Engineer: How does a nanobody grip a site made largely of valines, prolines and strand backbone, with few charged groups to pair with? The target is cytosine deaminase.

Target sequence: MDSSAQPIRRIASNLLWTPGGIVRNPLLTLAPDGWVVAVGSCSDPDRLAATEFYAGLLVPDFPADYRTAFERLCRDSATPLPELLAQTVTPGGVLVVISGLDYESMRLTSRSQIRRL

Starting nanobody: EVQLVESGGGVVQPGGSLRLSCAASGFTISDYSMYWYRQAAGIERELIASIFRDGSTNYADSVKGRFTISRDNSENTMYLQMNSLRAEDTGLYYCVKLLFSARIYYISDELLHWGQGTLVTVSS

Here is the predicted structure of the unmutated complex.
Amino acid sequence: MDSSAQPIRRIASNLLWTPGGIVRNPLLTLAPDGWVVAVGSCSDPDRLAATEFYAGLLVPDFPADYRTAFERLCRDSATPLPELLAQTVTPGGVLVVISGLDYESMRLTSRSQIRRL
Amino acid sequence: EVQLVESGGGVVQPGGSLRLSCAASGFTISDYSMYWYRQAAGIERELIASIFRDGSTNYADSVKGRFTISRDNSENTMYLQMNSLRAEDTGLYYCVKLLFSARIYYISDELLHWGQGTLVTVSS
Repeated sequence: MDSSAQPIRRIASNLLWTPGGIVRNPLLTLAPDGWVVAVGSCSDPDRLAATEFYAGLLVPDFPADYRTAFERLCRDSATPLPELLAQTVTPGGVLVVISGLDYESMRLTSRSQIRRL
Repeated sequence: EVQLVESGGGVVQPGGSLRLSCAASGFTISDYSMYWYRQAAGIERELIASIFRDGSTNYADSVKGRFTISRDNSENTMYLQMNSLRAEDTGLYYCVKLLFSARIYYISDELLHWGQGTLVTVSS
């Protein structure tokens, strides 16, 4: 059916990347058309009804051809991912979650995966 | 570097009009949701007008019908036209940018970049 009848999604994760820095314990509310309509902070995401949880780093504005872009990022595991993302994201992109990071260094690893949300 | 420079504030009589400007640099204004907030002394900041990437707008009930948000993409500038001003419109008016390109209806302060504000005083 049309998007006006679809439920709003609430998405929680460990981290959110923004150009201004990392936000911890983000809670994103998405409209049915995929627009982010709210971003908050939730210290206890397990208490939120109808909330999807994805472990990792949420990245807004990721390139729409996200598998290709992610493959390029994975070729550079030496540079911290937030620095790579600053040169990768583009206005009007998609929301993704990147998992399997080395969270001490914020670097991609051989176990890193991407999922479009 | 992102900069937001508000101007156009001043003293005006009730029923008067004023136009605020927000000159943006370091980003393309049409790529982001942009907002006007205001703050009267002793109270919380109030979101009063929004303009989204697609040009659609939203207003707080307190200003609807009297205020108009707009932008001029060739000048990278946002405006707030304020008509039929009232004493309760007195306050500091901020130009505000969302940190990432999204359409957001409910906004957390930590995701916003704020201008320094321009003062509007409505007094008889």

Analyst: Such a surface calls for close nonpolar packing and well-placed hydrogen bonds. Every structure and binding effect here is a computational prediction, not a measurement. Numbering runs sequentially along each chain, with no antibody scheme.

In the binder's CDR3, Phe100 rests against the target's Val36 and Pro60, Arg103 against Trp35, and Ile104 against Val36 and Val37. Binder Ser101 hydrogen-bonds to target Asp61 and Gly92, while Asp31 in CDR1 meets target Pro91. This design is the reference until a candidate beats it.

Engineer: Does R53Y/I104Y/Y105W make this nanobody a better binder?

Analyst: No, it is predicted to be a worse one. Ile104 normally lies against target Val36 and Val37, while Arg53 in CDR2 and Tyr105 only graze the surface. With large aromatics at all three positions, the candidate has no reliable placement, and no single mutation can be blamed.

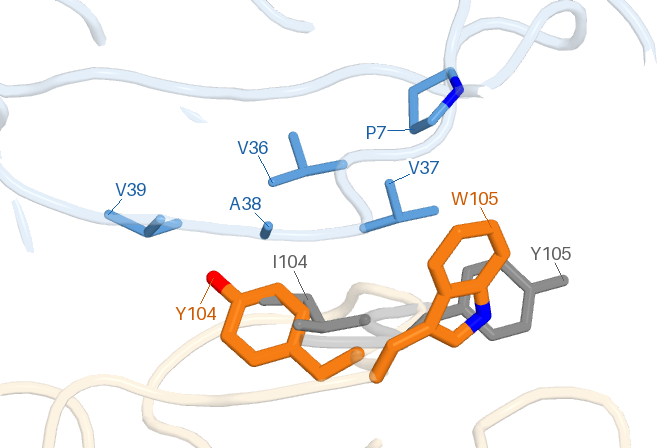
I104Y and Y105W near target Val36, Val37 and Val39, with old side chains gray, new ones orange and target residues blue. Only one of the repeated predictions is pictured each time, with dashes for its possible hydrogen bonds; some don't hold up in repeat predictions, and the text doesn't count them.

Engineer: Does R103Y improve complementarity at the interface?

Analyst: No, predicted binding worsens. Arg103 lies against target Trp35, and the tyrosine candidate cannot be placed with certainty. Arginine may suit that indole ring because it combines a flexible chain with a positive charge.

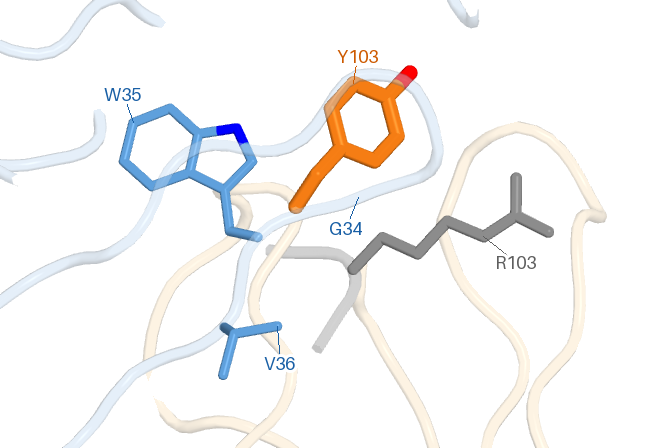
R103Y beside target Gly34, Trp35 and Val36.

Engineer: Suppose S101W is introduced. What happens to binding?

Analyst: It is expected to weaken. Ser101 hydrogen-bonds to target Asp61 and the Gly92 backbone while touching Pro91. Tryptophan removes the hydroxyl and probably crowds this spot, though its own contacts are uncertain.

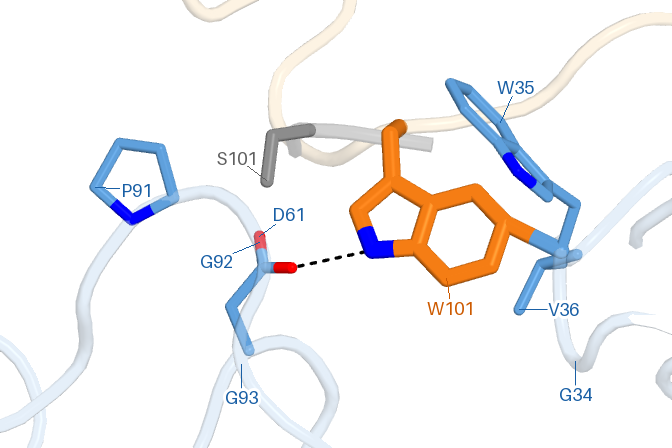
S101W among target Trp35, Asp61, Pro91 and Gly92.

Engineer: Should D31I be considered a gain-of-binding variant?

Analyst: No, it loses binding in the prediction. Asp31 sits against target Pro91. Isoleucine might seem a natural partner for proline, but no dependable complex emerges, and the contacts do not explain why.

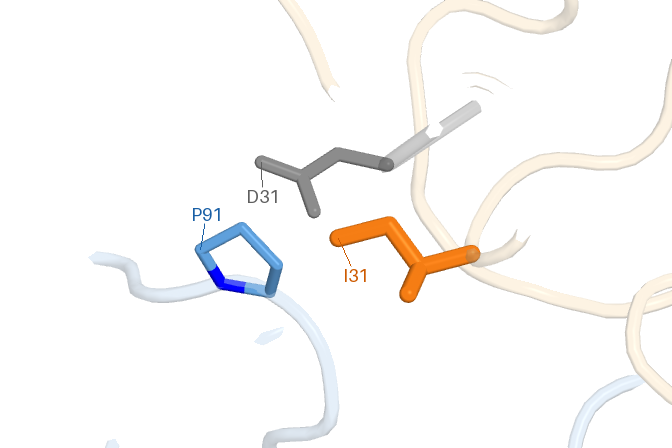
D31I next to target Pro91.

Engineer: Does D31K/N58E/Y106V make a better binder?

Analyst: No, a worse one, as modelled. It reverses the charge beside target Pro91, adds an acid at a CDR2 position without lasting contact, and removes a ring that skims target Val37 and Ala38. The binding geometry is unresolved, and the effects cannot be separated.

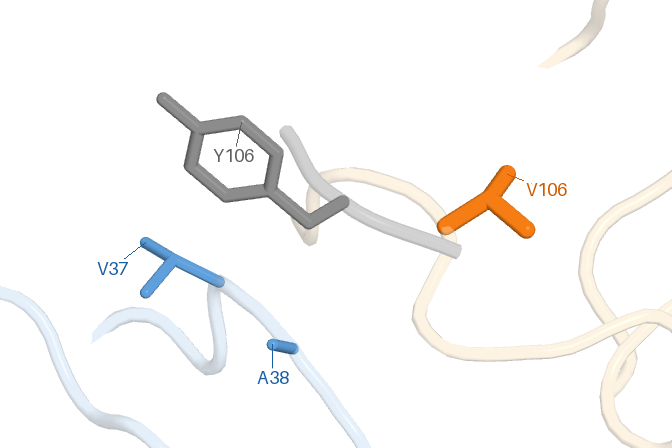
Y106V near target Val37 and Ala38, with the variant laid onto the earlier design's pose.

Engineer: Does S101G improve the fit to the target?

Analyst: No, computed binding worsens. Glycine lacks serine's hydroxyl for bonding near target Asp61 and Gly92, and the candidate finds no clear position. Since tryptophan also fares worse, serine's combination of small size and polarity probably matters.

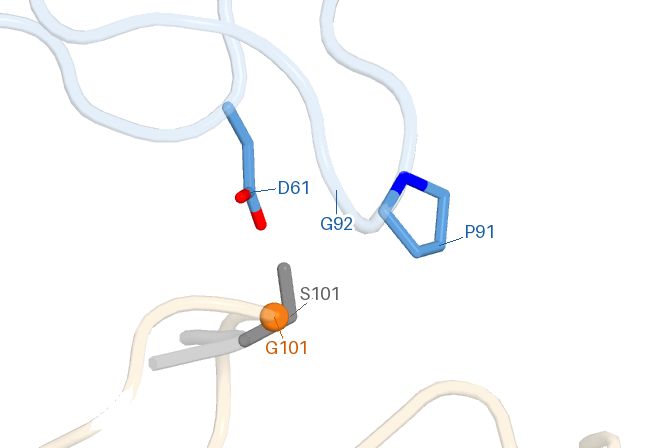
S101G beside target Asp61, Pro91 and Gly92.

Engineer: What would happen to binding with R53L/R103Y/I104Y?

Analyst: It is predicted to weaken. Arg53 is peripheral, but the other mutations replace the side chains covering target Trp35, Val36 and Val37, and no trustworthy arrangement results. R103Y is unfavorable alone, so it may account for part of the loss.

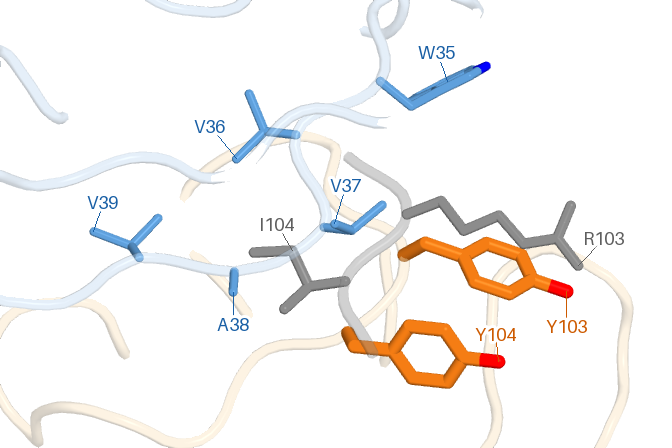
I104Y and R103Y along target Trp35 through Val39.

Engineer: Does F100Y/S101D/I104V count as a gain-of-binding variant?

Analyst: No, it loses predicted binding. Position 100 acquires a hydroxyl near nonpolar target Val36 and Pro60, position 104 shrinks, and position 101 brings an acid toward target Asp61. Charge repulsion is plausible, but the new contacts are too uncertain to confirm it.

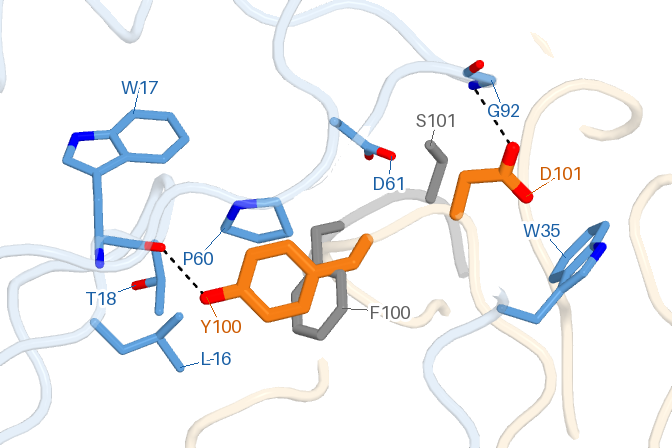
S101D and F100Y near target Thr18, Pro60, Asp61 and Gly92.

Engineer: Is the nanobody a better binder with L111D?

Analyst: No, it is expected to be worse. Leu111 in CDR3 only brushes target Thr18 and Val23, yet aspartate leaves the complex poorly defined. A charge may be costly in these mostly nonpolar surroundings.

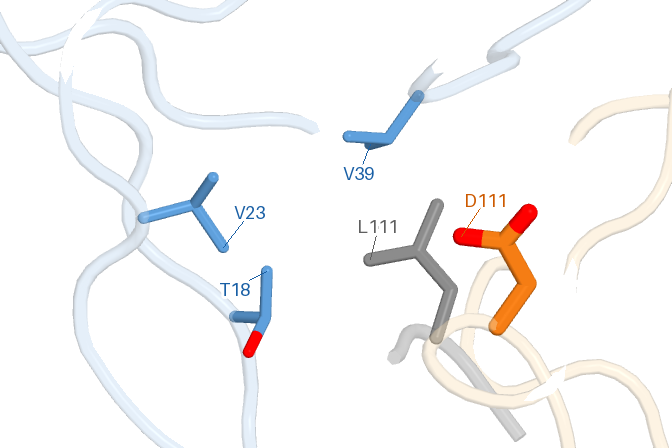
L111D near target Thr18, Val23 and Val39.

Engineer: Does I104V improve complementarity?

Analyst: Yes, predicted binding improves. Valine keeps the contact with target Val36 and gives up Val37. Binder Tyr105 gains a backbone-to-backbone hydrogen bond with Val36, and binder Tyr106 settles against Val37. Trimming one carbon may let the loop lie closer to the target strand. I104V is carried forward in the new reference.

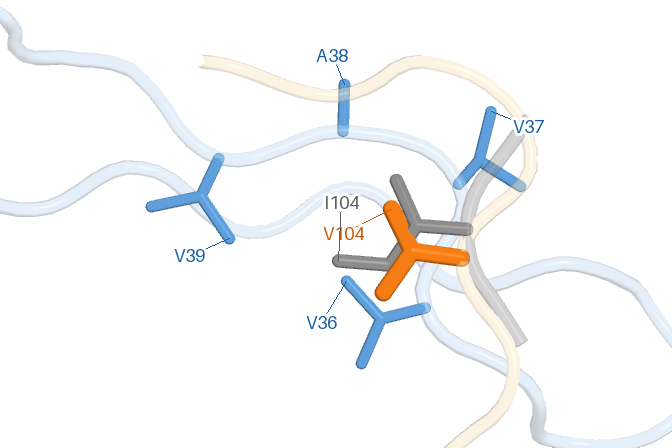
I104V beside target Val36, Val37, Ala38 and Val39.

Engineer: Suppose Y106D/S108R is added. What happens to binding?

Analyst: Probably little change, by the prediction, so the reference stays. Tyr106 covers target Val37 and Ala38 and bonds to the Val37 backbone, while Ser108 bonds to the Val39 backbone. Their replacements make only glancing contact, and binder Tyr105 loses its bond to Val36. The contacts do not explain why these losses cost so little.

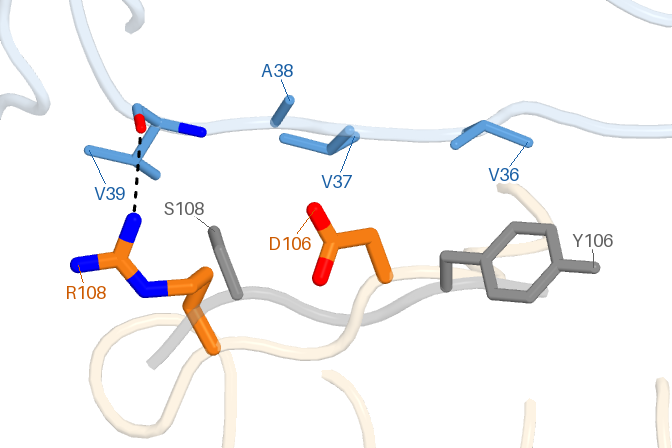
Y106D and S108R along target Val36 through Val39.

Engineer: Should L99W/Y105I be considered a gain-of-binding variant?

Analyst: Yes, it gains binding in the model. Leu99 hardly reaches target Thr18, Pro19 and Gly20, whereas tryptophan's broad ring lies against them. Ile105 contacts target Val36 instead of Val37. The backbone bonds from binder positions 105 and 106 disappear, as does Leu111's contact with target Val39. The added ring surface may outweigh those losses, though neither mutation is isolated. Both join the reference.

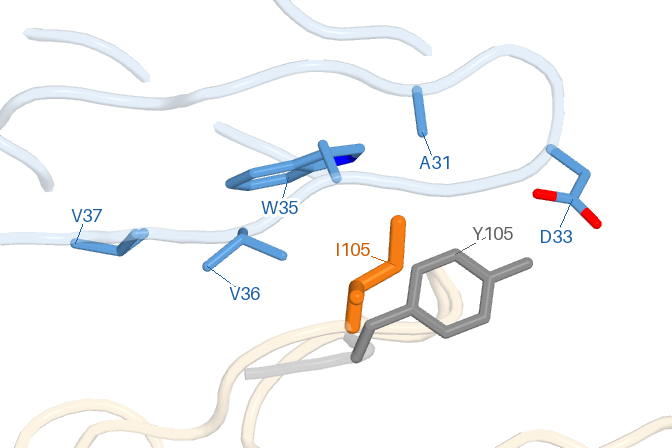
Y105I near target Trp35, Val36 and Val37.

Engineer: Does W99L/S108D/L111F make a better binder?

Analyst: No, it is predicted to be far worse. It removes the ring covering target Thr18 through Gly20, adds an acid at the currently unengaged position 108, and enlarges the leucine touching target Val37. Losing Trp99 is a plausible cause, but there is no credible bound arrangement to inspect.

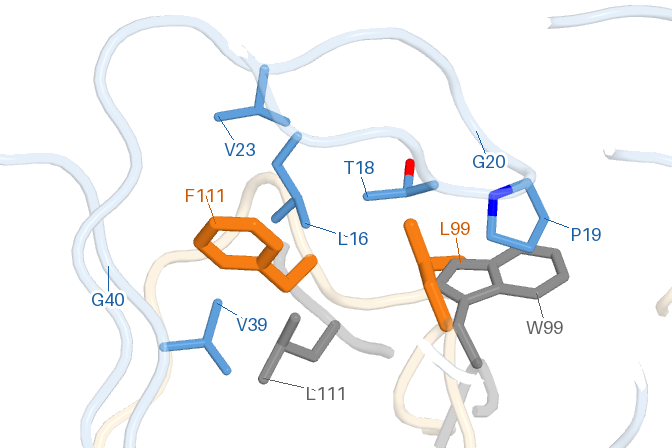
L111F and W99L near target Thr18, Pro19, Gly20, Val23 and Val39.

Engineer: Does Y32W/R53T improve the match between the surfaces?

Analyst: No, computed binding worsens sharply. Tyr32 in CDR1 leans on target Pro91, and Arg53 just reaches Gly92. Enlarging one while shortening the other leaves the nanobody's placement uncertain, and this pair alone cannot show which is responsible.

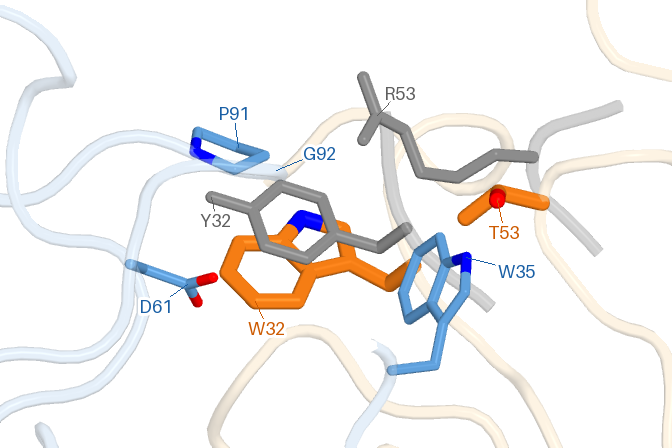
Y32W and R53T near target Trp35, Asp61, Pro91 and Gly92.

Engineer: What would Y32K/I105W/L111W do to binding?

Analyst: It is expected to weaken greatly. The original side chains meet target Pro91, Val36 and Val37, respectively. Lysine trades a ring for a charge, and two tryptophans may be too bulky along the strand, although no settled geometry supports that inference.

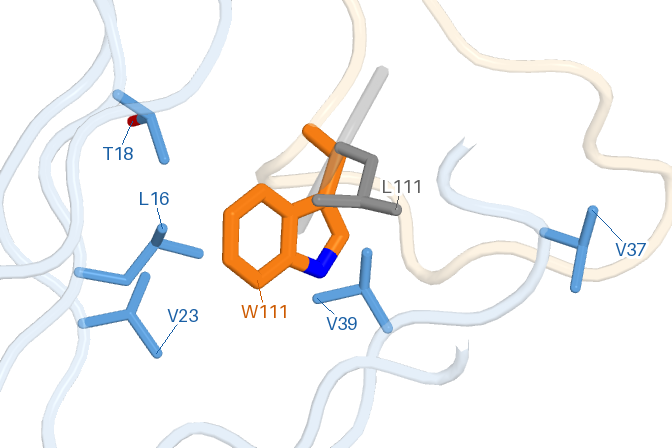
L111W among target Leu16, Val23, Val37 and Val39.

Engineer: Is R53T alone a gain-of-binding variant?

Analyst: No, it loses predicted binding. Arginine's faint touch on target Gly92 gives way to no lasting contact, although binder Leu111 gains one with target Val39. These small shifts hardly explain the loss, but the result suggests that R53T contributes to the decline with Y32W/R53T.

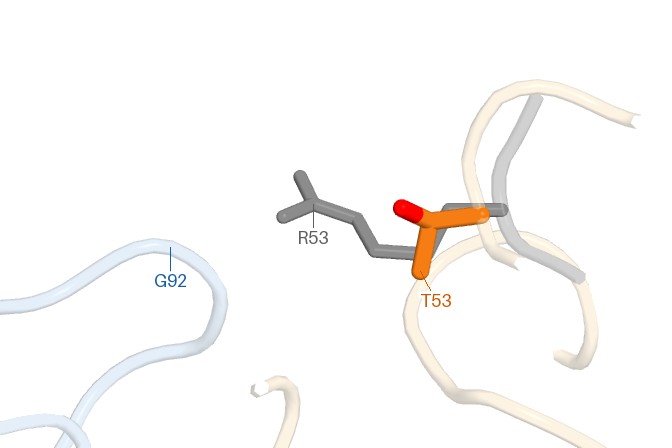
R53T beside target Gly92.

Engineer: Does Y32W/D109E/L111Y make this a better binder?

Analyst: Yes, a far better one in the prediction. Where Leu111 touches target Val37, tyrosine nestles among Leu16, Val23, Val39 and Gly40 and hydrogen-bonds to the Gly40 backbone. A ring tipped with a hydroxyl suits a nonpolar patch bordered by backbone.

Trp32 keeps the contact with target Pro91, and position 109 stays unengaged. Binder Arg53, Phe100 and Val104 gain contacts with target Pro91, Val39 and Ala38, respectively. Tyr111 shows the clearest structural change, but the credit belongs to the set, and all three enter the reference.

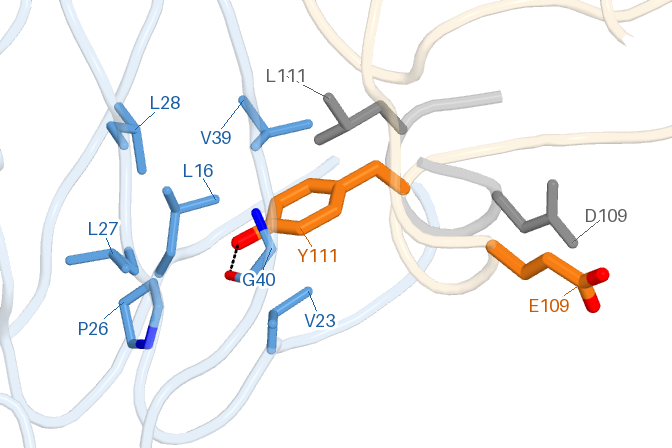
L111Y and D109E with target Leu16, Val23, Val39 and Gly40.

Engineer: Does F100Y/Y106V improve complementarity?

Analyst: No, modelled binding becomes far worse. Phe100 sits against target Val39 and Pro60, where a hydroxyl may lack a partner. Tyr106 covers target Val37 and Ala38 while its backbone bonds to Val37 and Val39. Valine could keep those bonds in principle but offers less surface. The candidate has no reliable placement, and either mutation could be responsible.

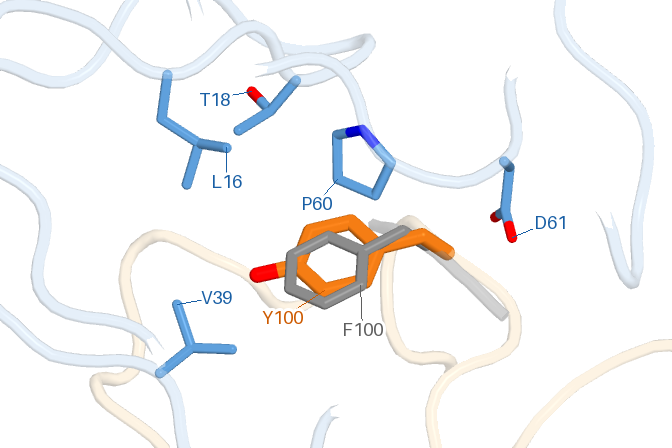
F100Y among target Leu16, Thr18, Val39, Pro60 and Asp61.

Engineer: Which design comes out best overall?

Analyst: The one carrying Y32W/L99W/I104V/Y105I/D109E/L111Y. Its predicted binding is far better than the starting nanobody's, and its interface is modelled with confidence.

Final sequence: EVQLVESGGGVVQPGGSLRLSCAASGFTISDWSMYWYRQAAGIERELIASIFRDGSTNYADSVKGRFTISRDNSENTMYLQMNSLRAEDTGLYYCVKLWFSARVIYISEEYLHWGQGTLVTVSS

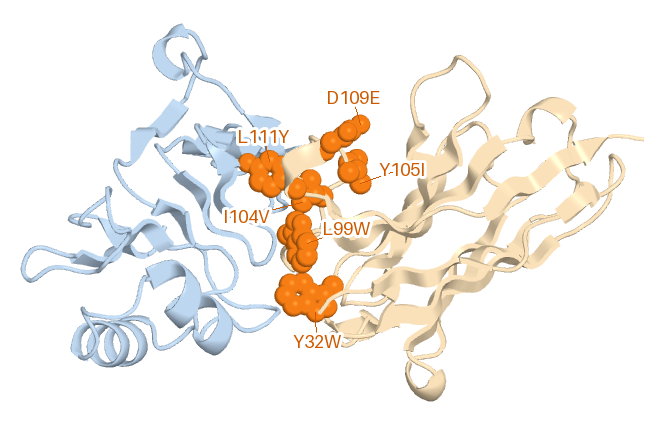
The whole final complex, with the target pale blue, the binder pale orange and side chains that differ from the start as orange spheres.

Engineer: What does this target want from a binder?

Analyst: The predictions favor a CDR3 that runs alongside the target strand, with binder Ile105, Tyr106 and Ser108 pairing backbone to backbone with Val37 and Val39. Compact valine is preferred to isoleucine at binder position 104. Aromatic side chains flank this stretch in the best design: Trp99 over target Thr18 through Gly20, Phe100 against Val39 and Pro60, and Tyr111 by Leu16 and Val23, where it also bonds to Gly40.

Among polar residues, they favor keeping the binder's small Ser101 for target Asp61 and Gly92, Arg103 against Trp35, and Asp31 and Arg53 around Pro91, where binder position 32 also supplies a ring.

They argue against glycine or tryptophan at binder position 101, tyrosine at 103, aspartate at 111, isoleucine at 31 and threonine at 53. Tyrosine at 100 or 104 and tryptophan at 105 appear only in losing combinations. That is weaker evidence, since I104V and Y32W each appear in a losing combination too, and both belong to the best design.